Pairing a Minibinder with a Strand Edge of a DUF4397 Domain-Containing Protein

An exposed β-strand edge poses a double chemical problem. Its backbone amides and carbonyls need well-aligned partners to repay the loss of water, while the neighbouring side chains need a surface of complementary shape and polarity. Here the edge belongs to a DUF4397 domain-containing protein from unclassified Gemmatimonadota, and its partner is a 69-residue minibinder. All structures and binding effects described below are computed, and none is measured.

Target sequence: MKRLLVGTLFAAALTACGQGRAIFNVDAYSFMSGAGRDTIHYTIPPGGGTASTVQQINLPPGFGKSIVDSVRITKGYAYLFNTGGTGSIGFALFFAADSASTYTTPAALNIAATAVNGVQGPDSVAITGDLSSTVNSLFTQQTLWIRIAATGTNGGVTPVTGKGVLKALVIRVVVEDRIF

Starting binder: QSSVYVYAEVVVEDDDDDGRVRLRVTMYLWKNGNLLIIEVEVEGDDEEDAEELLEKVVGSFAAFFLSQQ

In silico complex, binder last:
């Protein structure tokens, strides 16, 4: 019967392929800290503004045959150290297949704005979240691009200045690998 | 140029109540004074399947890391 064959094929494909599952817990803090990439400086002029940095990330080619089930930042935070000005400072992460597209895609993660006044800090800001809906399809490619945008408000005349220092970053990636 | 070291520490986790085997390895990838730490957990129907998957994952990641200078 044709319908039974289709149902049997579906069940056999799930079990007969010998599908494995892999979970990657990537502790990026040691890599970021050792490379001097743990610190982002900001200067937000009167009237507010946004500043971005864009980076390319290469991925292992073996991911191209996998199904990416989830990408999550499971542990992450930074300290903000404001050195001047009054306003707020927030951050957002954007992921795309190319540099230009990082400016047109929705944010994968928004980091809540921190109110700042003069010399202030450290303020702890959480960097956790589920990135799956925005990045899963990108992880099957050989490269991806990330844009880190700092957005601030400043209703005064003194620039809002300071830095963010990463203190932890663990990214959990769950993939299914098909053994043929 | 650079020095690349790959060290994998495998921990076998006991299966709880579903009969599956989980293996965990921590990869320490060192290049140009930068350390990347990756914990990989694989799950298979038995130890042989889990070990095969783990070998593929670790080997692919190590080869990628060594080739991306």
């Amino acid at each position: 019967m044709k319908r039974l064959l289709v149902g049997t094929l579906f069940a056999a494909a799930l079990t007969a392929c010998g599908q494995g599952r892999a979970i990657f817990n990537v502790d990026a803090y040691s890599f970021m800290s050792g490379a001097g990439r743990d610190t982002i400086h900001y200067t937000i002029p009167p009237g507010g503004g946004t500043a971005s940095t864009v980076q390319q990330i290469n991925l292992p080619p073996g991911f191209g045959k996998s199904i990416v089930d989830s990408v999550r930042i499971t542990k992450g935070y930074a300290y903000l150290f404001n050195t001047g000005g009054t306003g707020s400072i927030g951050f957002a992460l954007f992921f795309a297949a190319d540099s230009a597209s990082t400016y047109t895609t929705p944010a994968a993660l928004n980091i809540a704005a921190t109110a700042v006044n003069g010399v202030q800090g450290p303020d702890s800001v959480a960097i956790t979240g589920d990135l799956s809906s925005t990045v899963n399809s990108l992880f099957t490619q050989q490269t991806l691009w990330i844009r880190i945008a700092a957005t601030g408000t400043n209703g005064g005349v003194t620039p809002v200045t300071g830095k963010g220092v990463l203190k932890a970053l663990v990214i959990r990636v769950v993939v299914e690998d098909r053994i043929f | 140029q650079s020095s690349v070291y790959v060290y994998a520490e495998v921990v076998v986790e006991d299966d709880d109540d579903d009969g599956r085997v989980r293996l965990r390895v921590t990869m320490y990838l060192w290049k140009n004074g930068n350390l990347l730490i990756i914990e990989v957990e694989v799950e298979g129907d038995d130890e042989e399947d889990a070990e095969e998957l783990l070998e593929k994952v670790v080997g692919s990641f190590a080869a990628f890391f060594l080739s991306q200078q």

Initially, the binder's third strand pairs with the backbone of target Arg21, Ile23, Asn25 and Asp27, while its helix lies against target Phe24 and the segment from Asn58 to Pro61. Every replacement is in the binder. Each mutant is built from and compared with the reference, the best design so far.

(1) In the Asn34→Arg mutant, predicted recognition of the target is about equal to that of the reference. Both residues, early in the third strand, rest against target Phe31 and Ala35. The binder shifts and loses the asparagine's hydrogen bond to the Ala35 backbone, apparently at little net cost. The starting design remains the reference.

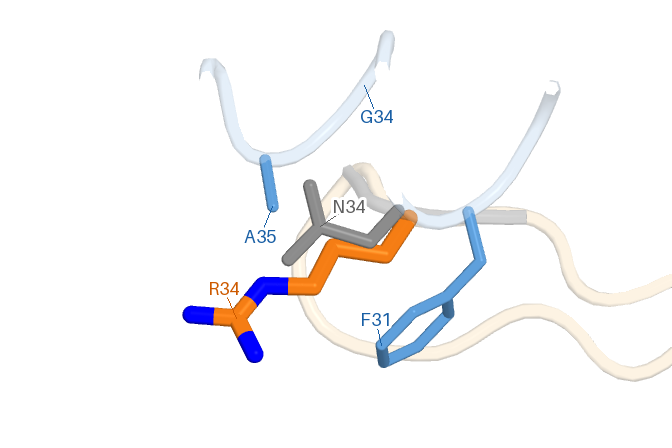
Asn34→Arg, with the old side chain in gray, the new one in orange, and target Phe31, Gly34 and Ala35 in blue. The close-ups each come from a single predicted structure, whose polar contacts are dashed; a bond that most other predictions lack is treated as absent in the text.

(2) Against the target, the Val40→Ile mutant is predicted to perform better than the reference. This strand position keeps its contact with target Phe24 as the binder resettles. Isoleucine retains the β-branching that suits a strand, and its extra carbon probably fits the ring more closely. Ile40 is carried forward.

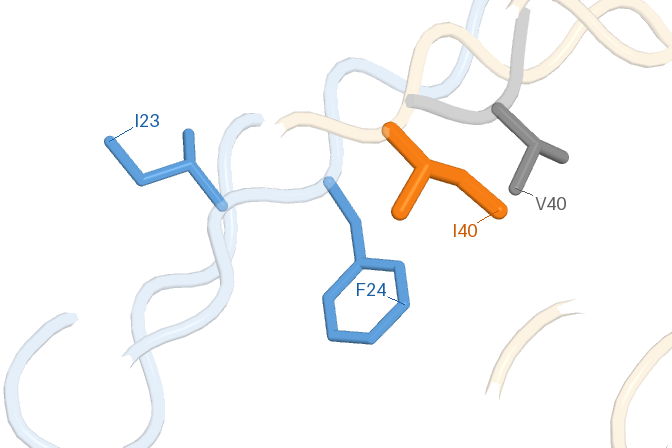
Val40→Ile beside target Ile23 and Phe24.

(3) Assuming the binder acquires Leu35→Ile, Ile37→Val and Val58→Phe, the complex is expected to be far less stable. In the reference, strand residues 35 and 37 form backbone hydrogen bonds with target Phe31 and Asp27, while helix residue 58 has no lasting target contact. The mutant cannot be placed reliably, so contacts do not identify the cause, and it is discarded.

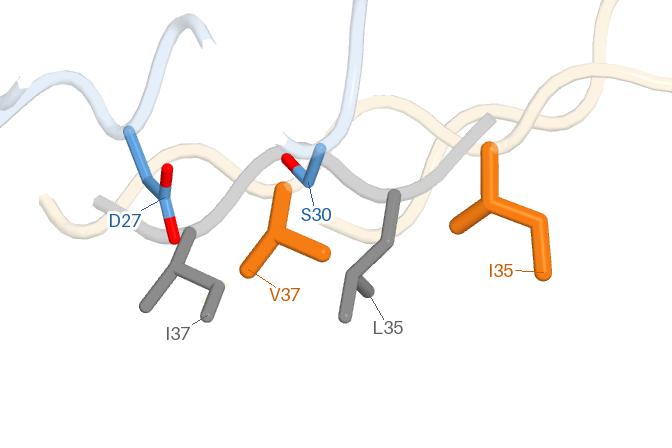
Ile37→Val and Leu35→Ile with target Asp27 and Ser30.

(4) With Glu52→Asp, Glu55→Arg and Lys56→Ile, modelled recognition roughly matches that of the reference. None of the original helix residues engages the target consistently. Ile56 reaches target Phe180 in a shifted pose, but the set brings no net benefit and is not retained.

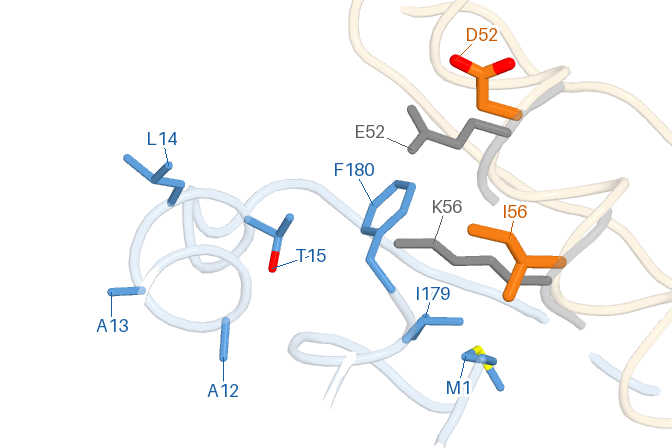
Lys56→Ile and Glu52→Asp with target residues including Leu14, Ile179 and Phe180.

(5) The Phe61→Asn mutant is predicted to perform far worse than the reference. From the helix, Phe61 meets a nonpolar cluster of target Phe24, Pro60 and Phe63, whereas the mutant has no dependable binding mode. A small polar amide presumably covers this patch poorly and is costly to bury. Phe61 stays.

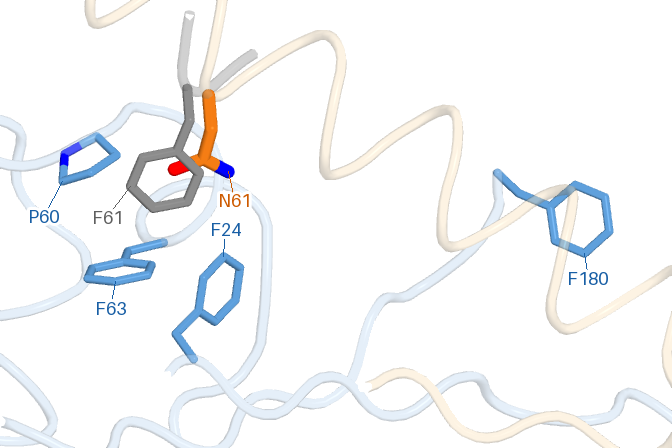
Phe61→Asn with target Phe24, Pro60, Phe63 and Phe180.

(6) If the binder acquires Leu35→Val, Glu41→Thr and Lys56→Arg, the complex is expected to be more stable. As the binder repositions, Val35 only grazes target Phe31, where leucine formed a backbone bond. Thr41 keeps the backbone bond to target Ile23 without the glutamate's packing, Arg56 brushes target Asp177 and Ile179, and binder Leu36 gains contact with target Val26. The strand preference of valine and threonine may help, although no replacement is isolated. All three are adopted.

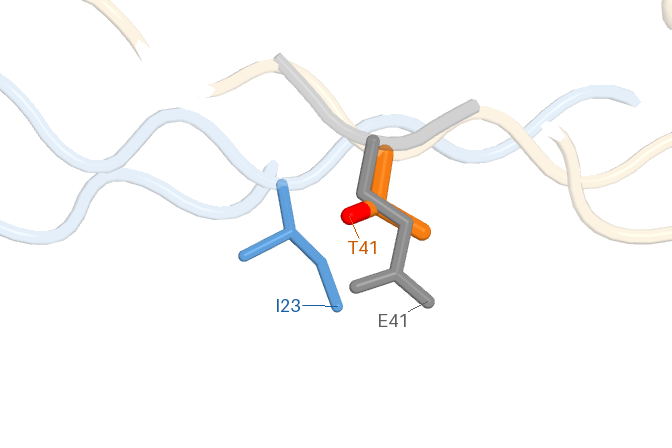
Glu41→Thr opposite target Ile23.

(7) In the mutant combining Ile38→Leu, Ile40→Phe and Val42→Gln, predicted recognition is far poorer. The reference isoleucines together cover target Phe24 and Val26, and Val42 lightly contacts target Arg21 and Ala22. No convincing complex emerges for the mutant, perhaps because this strand face no longer fits. The reference stands.

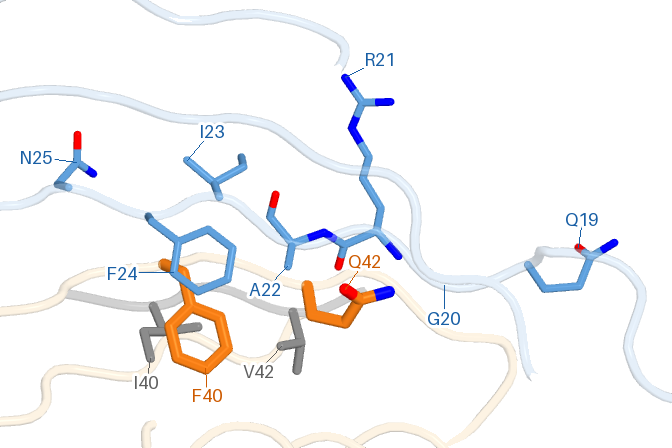
Val42→Gln and Ile40→Phe along target Gln19 to Asn25, with the mutant superimposed on the earlier pose.

(8) The mutant bearing Asn34→Arg and Phe64→Trp is computed to perform better than the reference. Arg34 adds target Ala35 to existing contacts with Phe31 and Gly34. On the helix, Trp64 gives up target Asn58, still covers Leu59, Pro60 and Pro61, and hydrogen-bonds to the Leu59 backbone. An indole offers an NH donor that phenylalanine lacks, and Arg34 alone is neutral in the starting design, so tryptophan seems the likelier contributor. Both are kept.

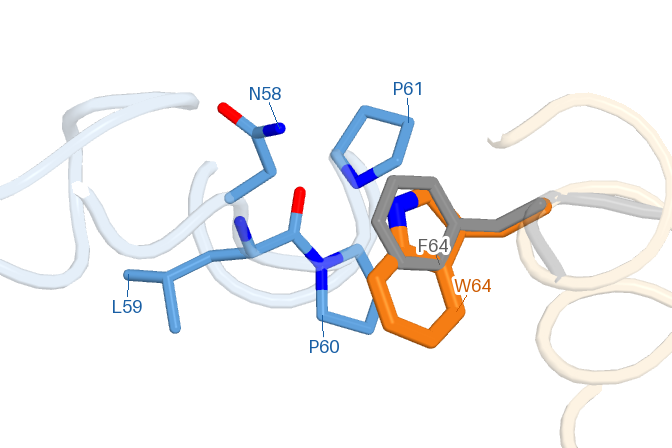
Phe64→Trp beside target Asn58, Leu59, Pro60 and Pro61.

(9) With Leu36→Tyr and Ile37→Tyr in the strand, the complex is expected to be less stable. Leu36 sits among target Val26, Ala28 and Phe31, whereas Tyr36 meets Ser30 and Phe31. The binder moves, gaining hydrogen bonds from Tyr37 to target Ser30 and from Arg34 to Ser30 and Ser33, but Arg34 leaves Phe31 and Ala35. The polar gains apparently fail to repay the lost packing, and the pair is dropped.

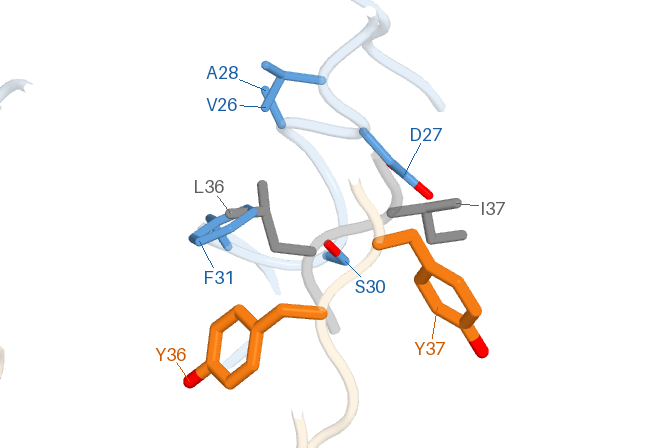
Leu36→Tyr and Ile37→Tyr with target Val26, Asp27, Ala28, Ser30 and Phe31.

(10) In the Gly44→Met mutant, predicted recognition is essentially unchanged. Methionine reaches target Gly18 and Gln19 from the far end of the strand, where glycine has no steady partner. This peripheral contact may only offset the cost of ordering a flexible side chain. Gly44 remains.

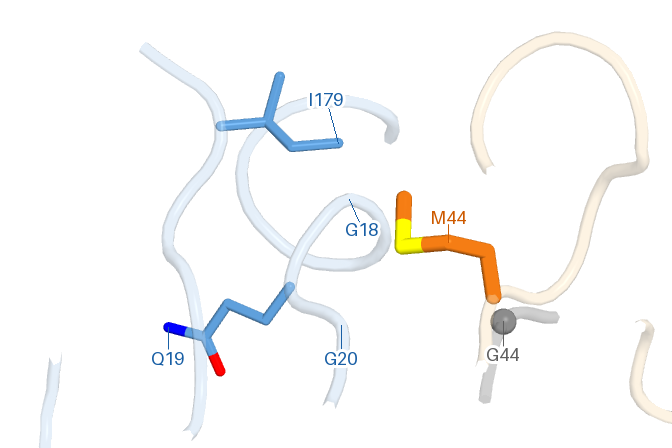
Gly44→Met near target Gly18, Gln19, Gly20 and Ile179.

(11) The mutant carrying Val35→Trp, Ile40→Tyr and Phe61→Trp is predicted to perform far worse. In the reference, Val35 bonds to the backbone of target Phe31, while Ile40 and Phe61 converge on target Phe24. Larger rings may crowd this region, but the mutant's placement is too uncertain to tell. None is kept.

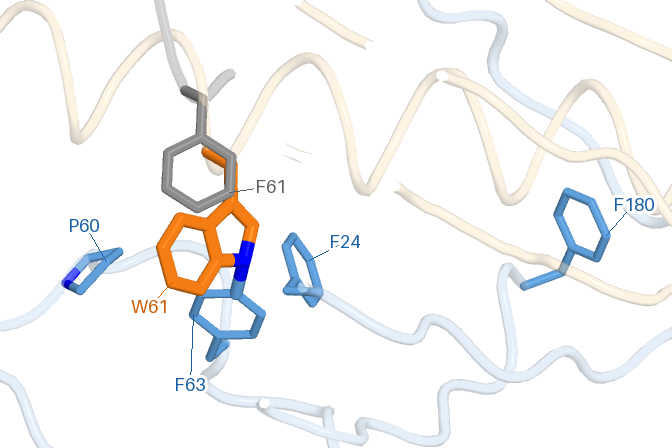
Phe61→Trp with target Phe24, Pro60, Phe63 and Phe180.

(12) Assuming the binder acquires Val21→Ala and Glu52→Arg, the modelled complex is about as stable as before. Position 21, in the second strand, has no consistent target contact in either form, and Arg52 gains only a glancing one with target Leu14. Both appear marginal to the interface, and the reference is unchanged.

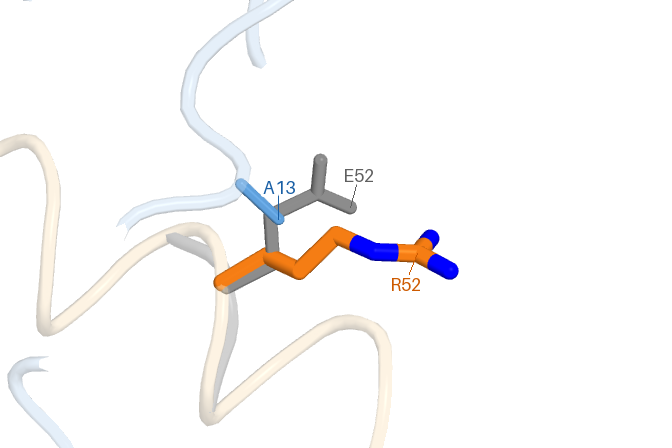
Glu52→Arg near target Ala13, with the old binder superimposed on the new pose.

(13) In the Val57→Ile mutant, computed recognition is comparable to that of the reference. This helix position keeps target Phe24 but loses Phe180, while binder Trp64 picks up target Asn58. The exchanges plausibly cancel, and Val57 is retained.

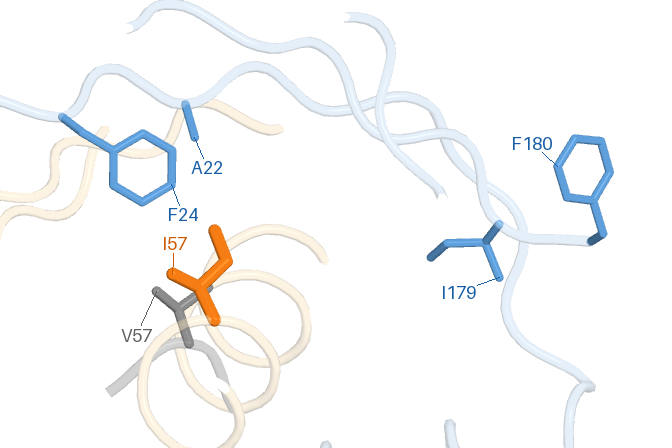
Val57→Ile with target Ala22, Phe24, Ile179 and Phe180.

(14) The helix mutant with Arg56→Tyr, Val57→Ser and Ser60→Val is predicted to perform worse. Tyr56 keeps target Phe180 but lacks the arginine's hydrogen bond to the Ile179 backbone. Ser57 scarcely reaches target Phe24, and positions 57 and 60 both release Phe180. Binder Trp64 also switches its hydrogen bond from target Leu59 to Asn58 and loses Pro61. A looser hold on Phe24 and the target's C-terminus may explain the decline, and the set is rejected.

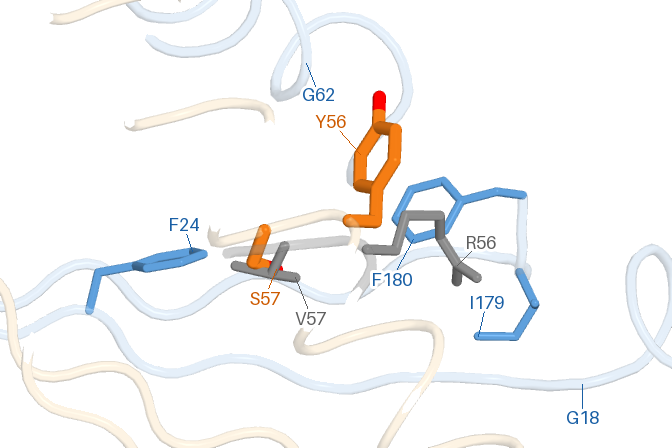
Arg56→Tyr and Val57→Ser with target residues including Phe24, Ile179 and Phe180.

(15) If the binder acquires Phe61→Leu, the complex is expected to be more stable. Leucine gives up target Phe63 but keeps Phe24, Pro60 and Phe180 in an adjusted pose. Taken with the asparagine result, this suggests that the site needs nonpolar bulk and accommodates leucine more comfortably than a ring. Leu61 enters the reference.

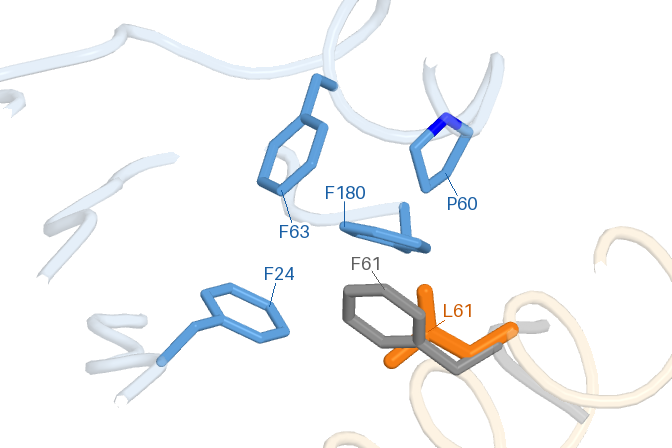
Phe61→Leu with target Phe24, Pro60, Phe63 and Phe180.

(16) With Glu39→Asp and Ser67→Ala, predicted recognition stays about level. The shorter Asp39 preserves backbone pairing with target Asn25 but loses the side-chain hydrogen bond, which therefore seems dispensable. Helix position 67 has no stable target contact either way. Neither replacement is adopted.

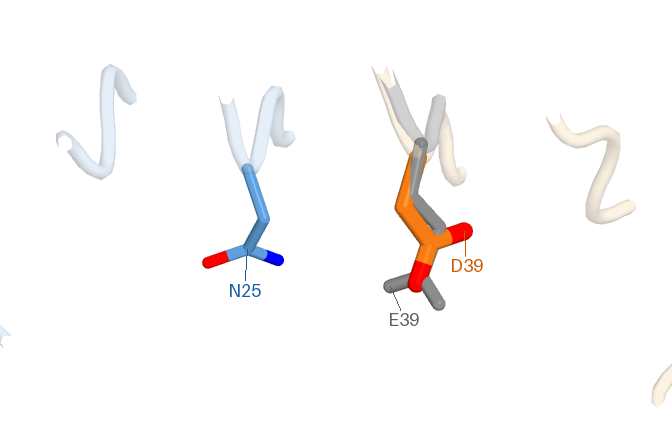
Glu39→Asp opposite target Asn25.

(17) The mutant combining Val35→Glu, Asp45→Glu and Leu61→Lys is computed to perform far worse. Glu35 keeps the backbone bond to target Phe31, and loop residue Glu45 newly skims target Cys17 and Gln19. Lys61 remains against target Phe24 and Pro60 but loses Phe180. In the displaced binder, Leu36 leaves target Val26, and Leu53 and Arg56 leave Ile179, although Val42 and Leu53 find other contacts. Charge within the nonpolar cluster is a plausible cause, but it is not tested alone. The reference is kept.

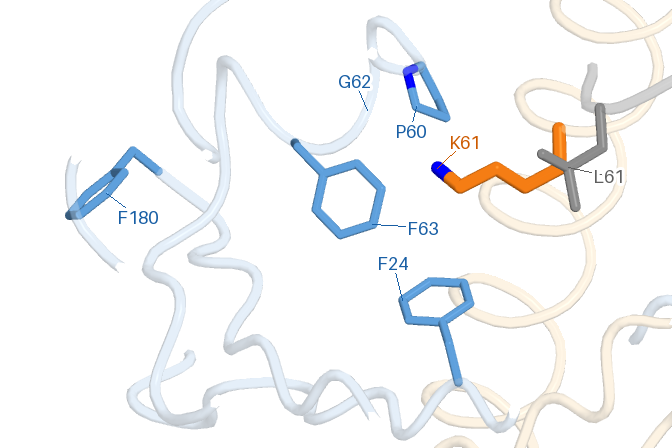
Leu61→Lys with target Phe24, Pro60, Gly62, Phe63 and Phe180.

(18) Given Leu36→Tyr and Gln68→Thr, the complex is expected to be far less stable. Tyr36 again trades target Val26 and Ala28 for Ser30, while Thr68 loses a faint loop contact with target Asn58. Binder Arg34 and Val35 disengage from target Phe31, although Ile38 now meets it and hydrogen bonds form to Ser30. The resemblance to mutant 9 implicates tyrosine without isolating it. Neither replacement is retained.

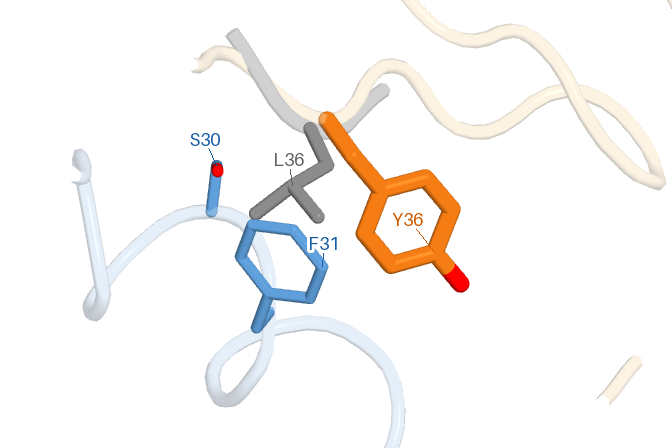
Leu36→Tyr with target Ser30 and Phe31, the old binder being superimposed on the new pose.

The best design is mutant 15, which carries Asn34→Arg, Leu35→Val, Val40→Ile, Glu41→Thr, Lys56→Arg, Phe61→Leu and Phe64→Trp. Its interface is modelled with confidence, and its predicted binding is far better than that of the starting design.

Final binder: QSSVYVYAEVVVEDDDDDGRVRLRVTMYLWKNGRVLIIEITVEGDDEEDAEELLERVVGSLAAWFLSQQ

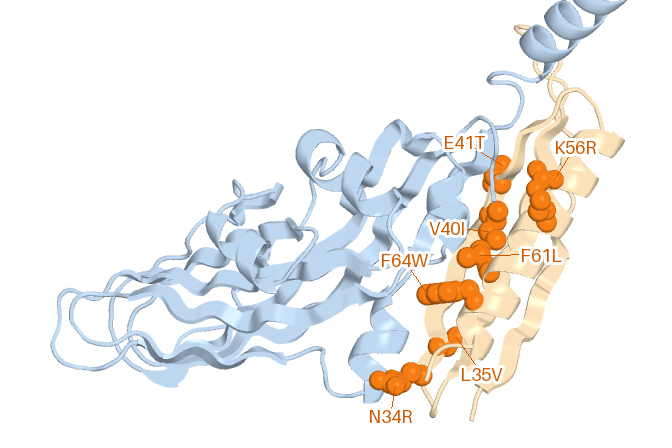
The whole final complex, with the target in pale blue, the binder in pale orange, and side chains that differ from the start as orange spheres.

For this target, the predictions favor a strand whose backbone, at binder positions 35, 37, 39, 41 and 43, pairs with target Phe31, Asp27, Asn25, Ile23 and Arg21. Beside it they favor medium-sized aliphatic side chains: Leu36 against target Val26, Ala28 and Phe31, and Ile38, Ile40, Val57 and Leu61 around target Phe24. Single replacements support Ile40 and Leu61 directly. Combined replacements also point to side chains that both pack and donate hydrogen bonds to backbone, namely Trp64 at target Leu59 and Arg56 at the target's C-terminus. The predictions disfavor polar residues at position 61 and, on less direct evidence, charge there, tyrosine at 36 and aromatic rings at 40. Extra peripheral contacts from positions 44 and 52 bring no predicted gain.